Biochemist: The target is a cytotoxin from Desulfitobacteriaceae, possibly one domain of a longer protein, and the binder is a nanobody. Residues are numbered sequentially along each chain as shown.

Target sequence: MTLKIYNRSKRFDRNFKKLPQGIKDAFYNQFKKFHTSHPTMHPSLRVKGVQGKKGIYEMTVTMDVRATFEYIEDGVLFRNIGSHDETIKNA

Starting nanobody: EVQLVESGGGLVQAGGSLRLFCAASGFTFSNLNMAWLRQAPGKRREWVALIFSNGGTLYADSVKDRFTISRDNAKNTVSLQMNSLKPEDTAIYFCARFDALRFDLWGQGTQVTVSS

In silico complex, binder last:
Amino acid sequence: MTLKIYNRSKRFDRNFKKLPQGIKDAFYNQFKKFHTSHPTMHPSLRVKGVQGKKGIYEMTVTMDVRATFEYIEDGVLFRNIGSHDETIKNA
Amino acid sequence: EVQLVESGGGLVQAGGSLRLFCAASGFTFSNLNMAWLRQAPGKRREWVALIFSNGGTLYADSVKDRFTISRDNAKNTVSLQMNSLKPEDTAIYFCARFDALRFDLWGQGTQVTVSS
């Protein structure tokens, strides 16, 4: 199964823009793993479901930074990115 | 004033190679994410190769191991080396800039036609 579409929510775009460049680079490194390892998913991504939010998943960007996403037709919608607690609260 | 211009397209036989070039005016490519996308007749525009600000690259499965994206910061260009071309690679190829995986600046495209 090949993911072809990578959409972003307005919240994701807004929060991503505020990130330091080093964190943006970390996201791109993790995104490469995300795409190339799907559907098995590289262990460093630590993909898991968000408790209480069916169909929403989290992945690790850095020790302190997470991104959330959901599956869409032929791809993924990235929903939020930022600090762990903030990102999961507003997944 | 801020533009991306693709060149290098043309007609090539299956199995052949072609190299596309993308030049920026009004800005520099260093530390930017750049991409090549393509649109075949009757199909949606699809990304084929990405080059990230940190130098990392990613390819669509359909072109992996046949296409290579590279950046020349001294010449302010991004290129796409296309080897082992197939008729299904026939498309208009676009250079684009992106942030957060959003493509926000496009060139006008260059036609690549691969004949059997």

Structural biologist: Every structure and every ranking we discuss is computed, and no experiment stands behind any of it.

Biochemist: The starting nanobody is the first incumbent. Take a double variant: lysine in place of Asn54 in CDR2, and tryptophan in place of Arg102 in CDR3. How does it fare?

Structural biologist: It ranks far lower, so the incumbent stays. In the incumbent, the binder's Asn54 hydrogen-bonds to the target's Asn29. Its Arg102 lies against the target's Arg8, an awkward pairing of like charges, but also forms a salt bridge with the target's Asp13. The variant yields no reliable pose, so its new contacts are unknown. Tryptophan has no charge to offer Asp13, which may be part of the trouble, though the two swaps can't be separated.

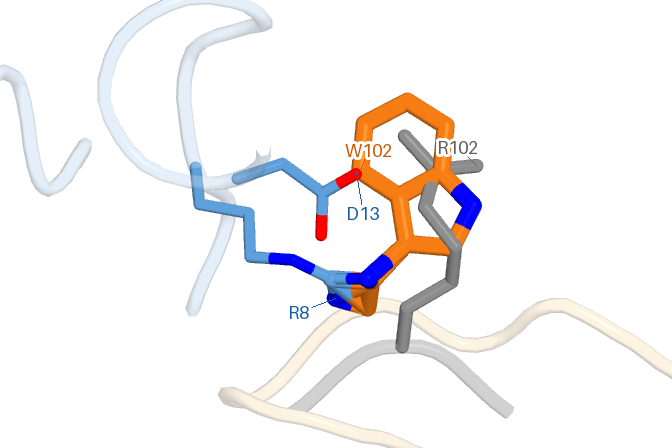
Tryptophan in place of Arg102, with the old side chain in gray, the new one in orange and the target's Arg8 and Asp13 in blue. Here and below, any dashes link polar atoms that lie close in one sampled model; the description keeps to bonds found in a majority of the models.

Biochemist: Next come two isoleucines in CDR2, one in place of Leu50 and one in place of Phe52.

Structural biologist: Predicted binding is much reduced, and the starting design remains the incumbent. Leu50 has only a marginal contact with the target's Phe31, whereas Phe52 sits against both Tyr28 and Phe31 of the target. Isoleucine is greasy but not aromatic, so it may be a poor partner for those two rings. That is an inference, since the variant's pose can't be trusted and both residues changed together.

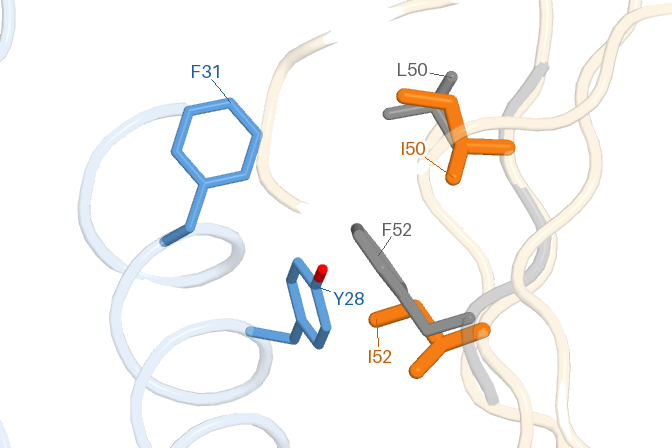
Isoleucine in place of Phe52 and of Leu50, laid onto the earlier design's pose, with the target's Tyr28 and Phe31.

Biochemist: Now glutamine in place of Asn54, together with arginine in place of Tyr59, also in CDR2.

Structural biologist: This pair is strongly disfavored by the calculation, and nothing is carried forward. Asn54 starts with its hydrogen bond to the target's Asn29, while Tyr59 just grazes the target's His35. Glutamine keeps the amide group but is longer, which might spoil the fit. Equally, the fault could lie with the arginine, and without a dependable pose there is no way to tell.

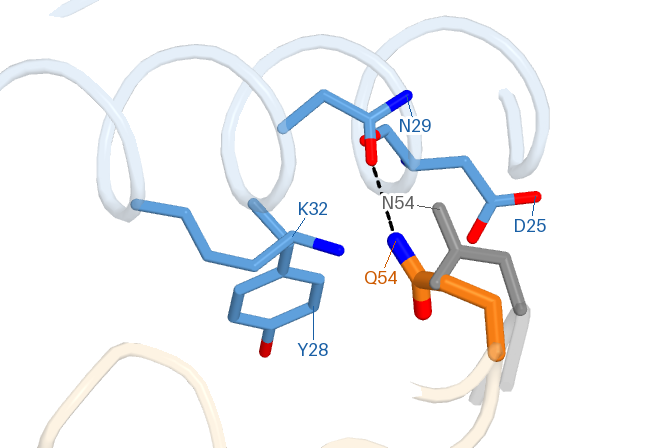
Glutamine in place of Asn54, with the target's Asp25, Tyr28, Asn29 and Lys32.

Biochemist: A single swap this time: serine in place of Thr57, in CDR2.

Structural biologist: It ranks higher, and the Ser57 design becomes the incumbent. Thr57 uses its backbone to hydrogen-bond to the target's Lys32, and Ser57 does the same. That makes sense, because a bond made by the backbone doesn't require a particular side chain. The other listed change is at a distance: the binder's Asp61 now rests against the target's Thr2. Whether that accounts for the gain, the contacts don't say.

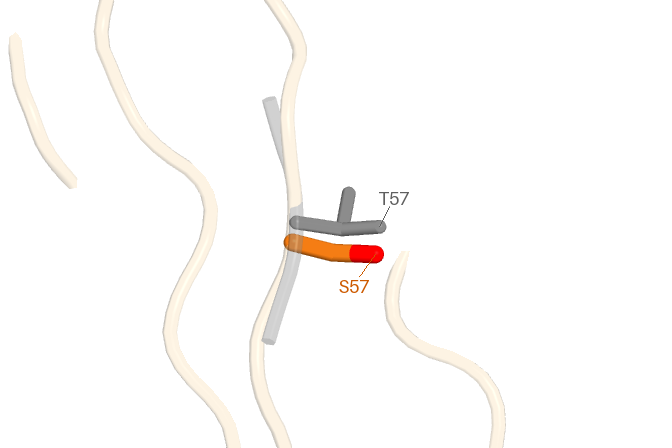
Serine in place of Thr57, with no target residue close enough to be drawn.

Biochemist: On the Ser57 design, consider phenylalanine in place of Leu58 in CDR2 and tyrosine in place of Asp99 in CDR3.

Structural biologist: Predicted affinity is far lower, so the Ser57 design stands. Leu58 lies against Phe31, Lys32 and His35 of the target. In this incumbent, Asp99 forms a salt bridge with the target's Lys24 and a hydrogen bond to its Tyr28. Tyrosine removes the negative charge that Lys24 would favor, a plausible cost. The larger ring at position 58 could matter as well, and the model gives no firm pose to help decide.

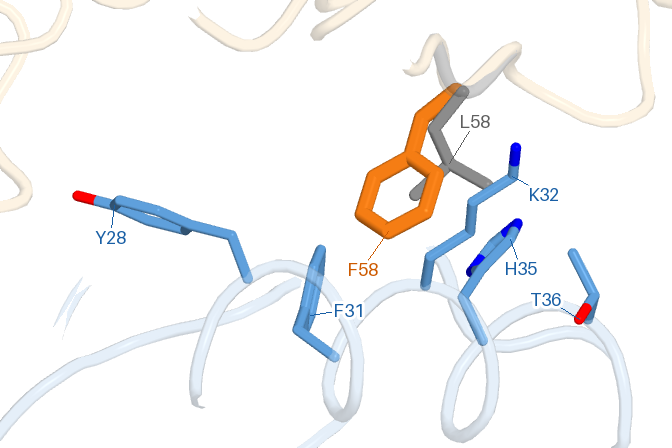
Phenylalanine in place of Leu58, laid onto the earlier design's pose, with the target's Tyr28, Phe31, Lys32, His35 and Thr36.

Biochemist: What about valine in place of Leu101, in CDR3, as the only swap?

Structural biologist: The variant ranks far below the incumbent. Leu101 touches the target's Phe31 and Phe78, a thoroughly greasy setting. Valine is greasy too, but smaller, so it may fill the space less well with these neighbors around it. The prediction doesn't settle on a usable pose, so that remains a guess.

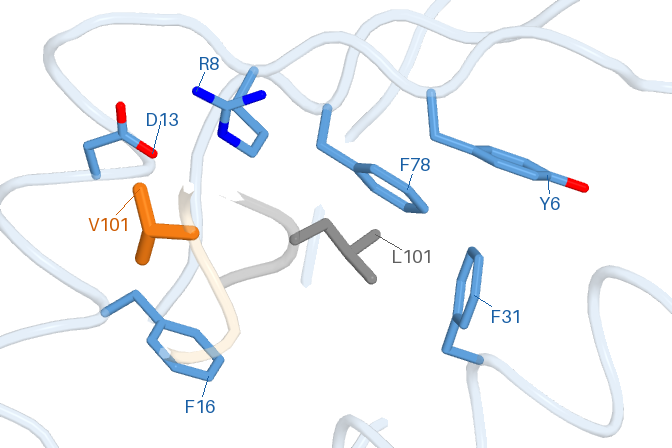
Valine in place of Leu101, laid onto the earlier design's pose, with the target's Tyr6, Arg8, Asp13, Phe16, Phe31 and Phe78.

Biochemist: Then two greasy residues: leucine in place of Asn54 and isoleucine in place of Arg102.

Structural biologist: The calculation disfavors them heavily, and the Ser57 design is kept. Asn54 is still hydrogen-bonded to the target's Asn29, and Arg102 lies along the target's Arg8, with Lys17 also near. Leucine can't replace a side-chain hydrogen bond, and isoleucine is an uncharged, greasy residue in charged surroundings. Either loss could contribute, but no trustworthy pose shows which one dominates.

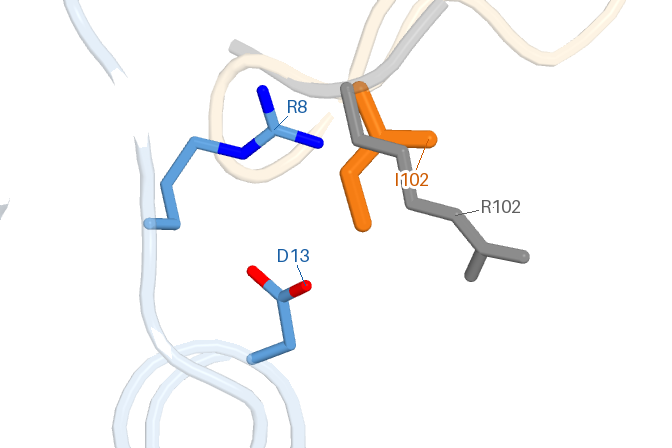
Isoleucine in place of Arg102, with the target's Arg8 and Asp13.

Biochemist: Staying in CDR3, put leucine in place of Ala100 and methionine in place of Leu101.

Structural biologist: This one ranks lower, though the drop is less severe than for the earlier losing variants. The incumbent is unchanged. Ala100 touches the target's Phe16, and its backbone hydrogen-bonds to Arg8 and Tyr28. Leu101 keeps to Phe31 and Phe78. Leucine is much bulkier than alanine, so crowding is a reasonable suspicion, but the methionine arrived with it and the pose is too uncertain to read.

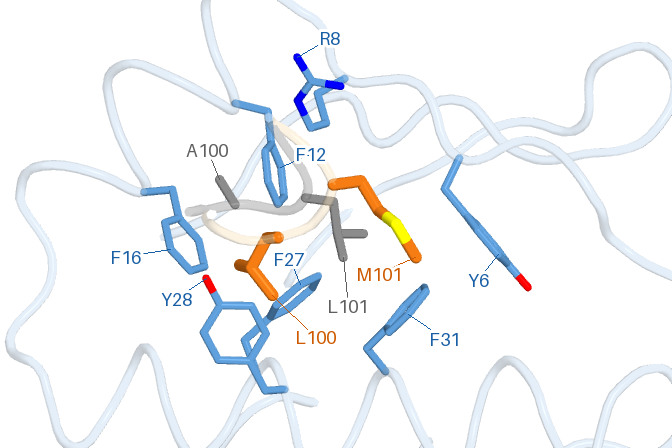
Leucine in place of Ala100 and methionine in place of Leu101, laid onto the earlier design's pose, with the target's Tyr6, Arg8, Phe12, Phe16, Phe27, Tyr28 and Phe31.

Biochemist: Now isoleucine in place of Leu58, alone.

Structural biologist: Predicted binding is improved, and the design with Ser57 and Ile58 is the new incumbent. Ile58 touches the same three target residues as Leu58 did: Phe31, Lys32 and His35. The two side chains are equally greasy and have the same number of atoms, so the like-for-like contacts are no surprise. What changes is nearby. The binder's Asn54 gains a hydrogen bond to Lys32 and another to the backbone of Asp25, and also rests against Asp25. Those extra polar contacts may explain the gain, though how the swap brings them about isn't clear.

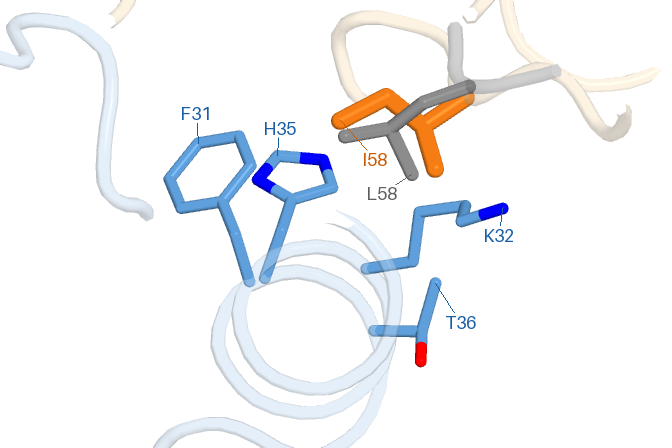
Isoleucine in place of Leu58, with the target's Phe31, Lys32, His35 and Thr36.

Biochemist: With Ile58 in place, try valine in place of Leu101.

Structural biologist: It ranks far lower, as it did before Ile58 was present. Leu101 now reaches Phe27 as well as Phe31 and Phe78 on the target. The smaller valine may again leave that greasy patch less well covered in this context, but there is no solid pose to confirm it. The incumbent keeps its leucine.

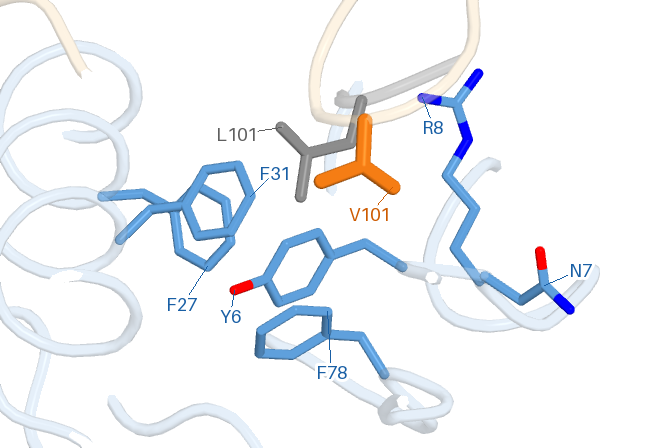
Valine in place of Leu101, with the target's Tyr6, Asn7, Arg8, Phe27, Phe31 and Phe78.

Biochemist: Serine in place of Gly56, in CDR2?

Structural biologist: Predicted affinity falls sharply, and Gly56 stays. The residue's own contact hardly explains it: glycine and serine alike make only a slight contact with the target's Lys32. The losses are next door. Phe52 no longer touches Lys32, and Asn54 gives up both its contact with Asp25 and its hydrogen bond to that residue's backbone. Perhaps the added bulk disturbs the neighbors, but that is only a possibility.

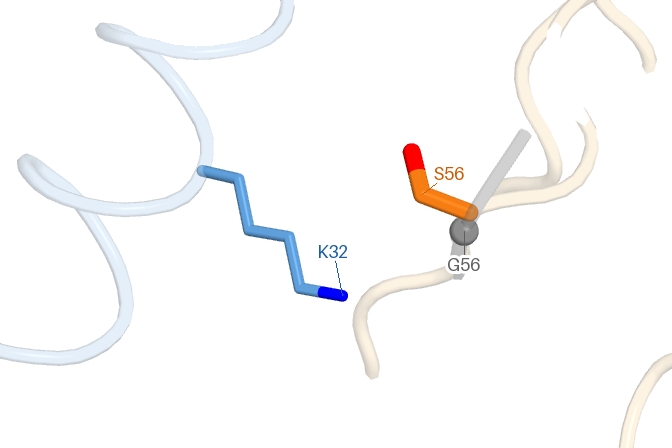
Serine in place of Gly56, with the target's Lys32.

Biochemist: Next, histidine in place of Arg102, with no other swap.

Structural biologist: The variant is far less favored by the calculation than the incumbent. Arg102 lies against the target's Arg8 and forms a salt bridge with Asp13. His102 still touches Arg8, and even hydrogen-bonds to it, but the salt bridge is gone. Histidine is mostly uncharged at neutral pH, so a weaker hold on Asp13 is a likely factor. The same contacts made by Phe52 and Asn54 vanish here as with serine at position 56, so the damage isn't confined to CDR3.

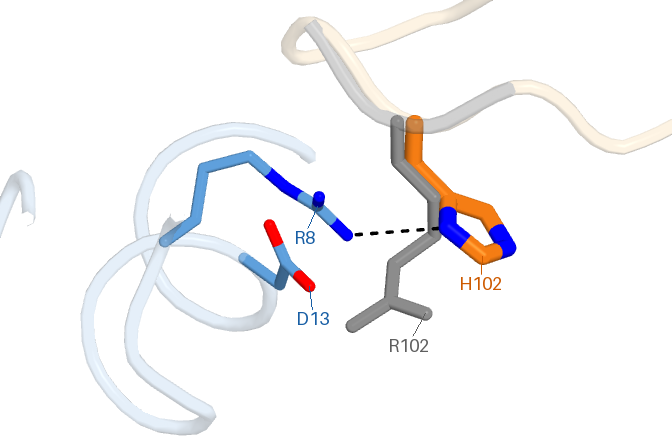
Histidine in place of Arg102, with the target's Arg8 and Asp13.

Biochemist: And isoleucine in place of Ala100?

Structural biologist: It ranks far lower, despite touching more of the target. Ala100 meets Phe16, and its backbone hydrogen-bonds to Arg8 and Tyr28. Ile100 reaches Arg8, Phe12 and Phe16, yet its backbone keeps only the bond to Arg8. The Phe52 contact with Lys32 and the Asn54 contacts with Asp25 disappear too. The likely reading is that a bigger side chain gains grease at the expense of the surrounding fit. The incumbent, with Ala100, remains.

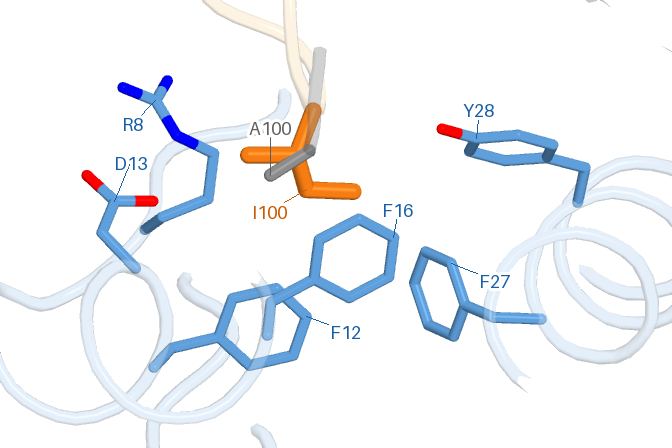
Isoleucine in place of Ala100, with the target's Arg8, Phe12, Asp13, Phe16, Phe27 and Tyr28.

Biochemist: Leucine in place of Phe52, on its own.

Structural biologist: Predicted binding is greatly reduced. Phe52 lies against Tyr28, Phe31 and Lys32 of the target. Leucine is greasy but has no aromatic ring, and the ring is probably what suits this spot. The leucine version has no well-defined pose, so its actual contacts can't be compared. Phe52 is retained.

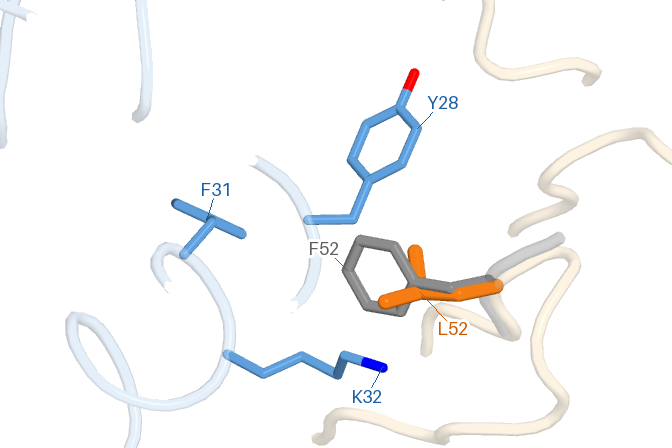
Leucine in place of Phe52, laid onto the earlier design's pose, with the target's Tyr28, Phe31 and Lys32.

Biochemist: Serine in place of Asp99, also alone?

Structural biologist: The calculation places it well below the incumbent, so Asp99 stays. Asp99 hydrogen-bonds to the target's Tyr28. Serine is polar, but smaller and without the negative charge, and either difference could hurt. No convincing pose emerges to show what serine does instead.

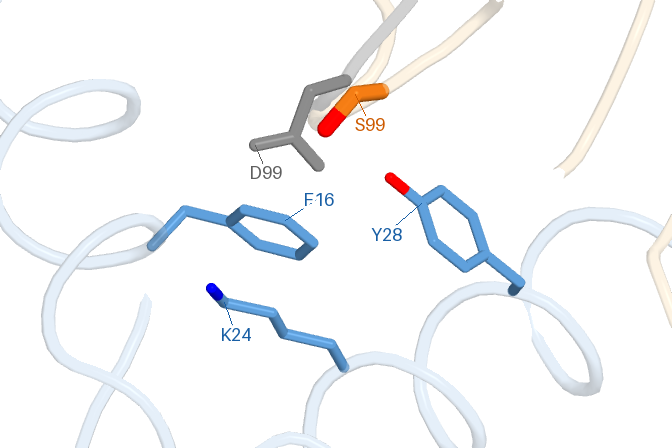
Serine in place of Asp99, with the target's Phe16, Lys24 and Tyr28.

Biochemist: Now lysine in place of Gly55 in CDR2, with methionine in place of Ala100 in CDR3.

Structural biologist: That pair ranks far lower, and the incumbent holds. Gly55 offers a backbone hydrogen bond to the target's Lys32, so a lysine there brings one positive charge toward another. Met100 is also much larger than the alanine that touches Phe16. Both are plausible problems, but they came together and the predicted pose is too unsure to divide the blame.

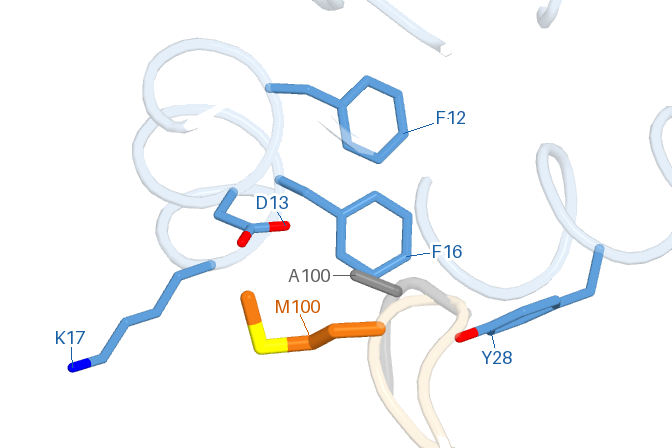
Methionine in place of Ala100, with the target's Phe12, Asp13, Phe16, Lys17 and Tyr28.

Biochemist: Take glutamate in place of Asp99 and valine in place of Leu101, together on the design with Ser57 and Ile58.

Structural biologist: The pair ranks higher and becomes the incumbent. Val101 touches Tyr6, Asn7, Phe12, Phe27 and Phe78 of the target, where Leu101 touched Phe27, Phe31 and Phe78. Glu99 makes only faint contact with Phe16 and Tyr28, without the hydrogen bond Asp99 had. Meanwhile the binder's Phe98 now meets Tyr28 and Phe31. There are losses: Asn33 in CDR1 lets go of Tyr28, and Asn54 no longer rests against Asp25.

Biochemist: Valine alone fails on this same background, so is glutamate the cause?

Structural biologist: Glutamate makes the difference when valine is present, but glutamate alone is untested. The safe conclusion is that the two work as a pair. Glutamate keeps the negative charge while being longer, which may let the loop settle differently.

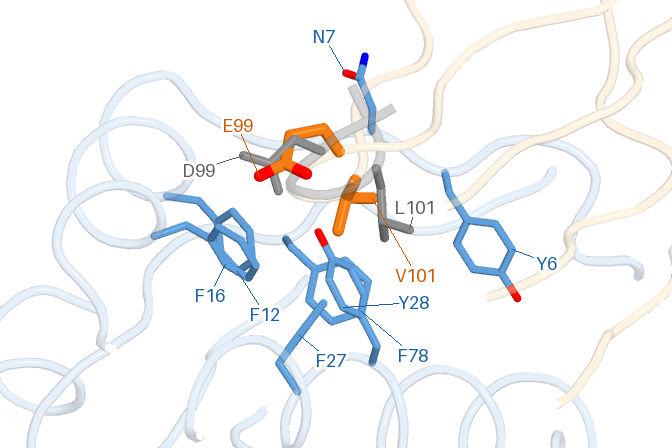
Valine in place of Leu101 and glutamate in place of Asp99, with the target's Tyr6, Asn7, Phe12, Phe16, Phe27, Tyr28 and Phe78.

Biochemist: So which design is best overall?

Structural biologist: This last one, with Ser57, Ile58, Glu99 and Val101. It ranks far above the starting nanobody, and its predicted interface is confident.

Final nanobody: EVQLVESGGGLVQAGGSLRLFCAASGFTFSNLNMAWLRQAPGKRREWVALIFSNGGSIYADSVKDRFTISRDNAKNTVSLQMNSLKPEDTAIYFCARFEAVRFDLWGQGTQVTVSS

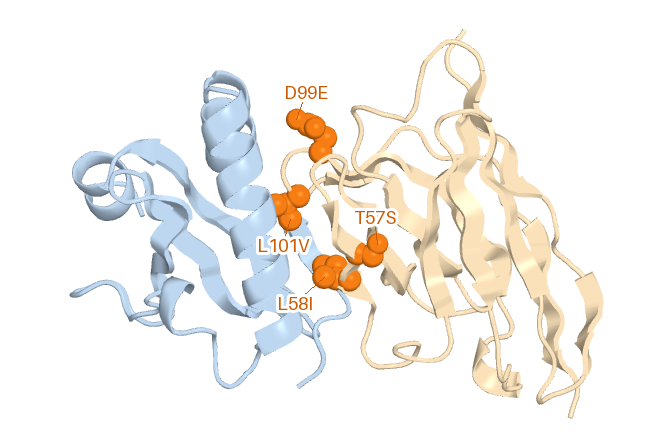
The whole final complex, with the target in pale blue, the binder in pale orange and the side chains that differ from the start as orange spheres.

Biochemist: What does this target want from a binder?

Structural biologist: The predictions favor a greasy core with a few well-placed polar and charged groups around it. Position 52 favors phenylalanine, against the target's Tyr28, Phe31 and Lys32; leucine alone fails there, and isoleucine fails alongside another swap. Position 58 favors a medium-sized greasy residue, with isoleucine ahead of leucine. Phenylalanine there is doubtful, having been tried only with a change at 99.

Biochemist: And CDR3?

Structural biologist: Keep position 100 small. Isoleucine fails alone, and leucine and methionine fail in pairs. Position 102 favors arginine, near Asp13: histidine fails alone, tryptophan and isoleucine in pairs. Treat 99 and 101 as a unit. Valine at 101 is favored only with glutamate at 99, while the uncharged residues tried at 99, serine alone and tyrosine in a pair, both lose.

Biochemist: That leaves the polar edge of CDR2.

Structural biologist: Asn54 hydrogen-bonds to the target's Asn29 and Lys32 in the final design. Lysine, glutamine and leucine there all lose, but always with a second swap, so keeping asparagine is prudent rather than proven. Glycine is favored over serine at 56, and Gly55 is best left alone, with the same caution about paired swaps. Serine is favored over threonine at 57, where the backbone makes the bond to Lys32. Above all, avoid judging a swap by its contact count: Ile100 touches more of the target and still ranks far lower.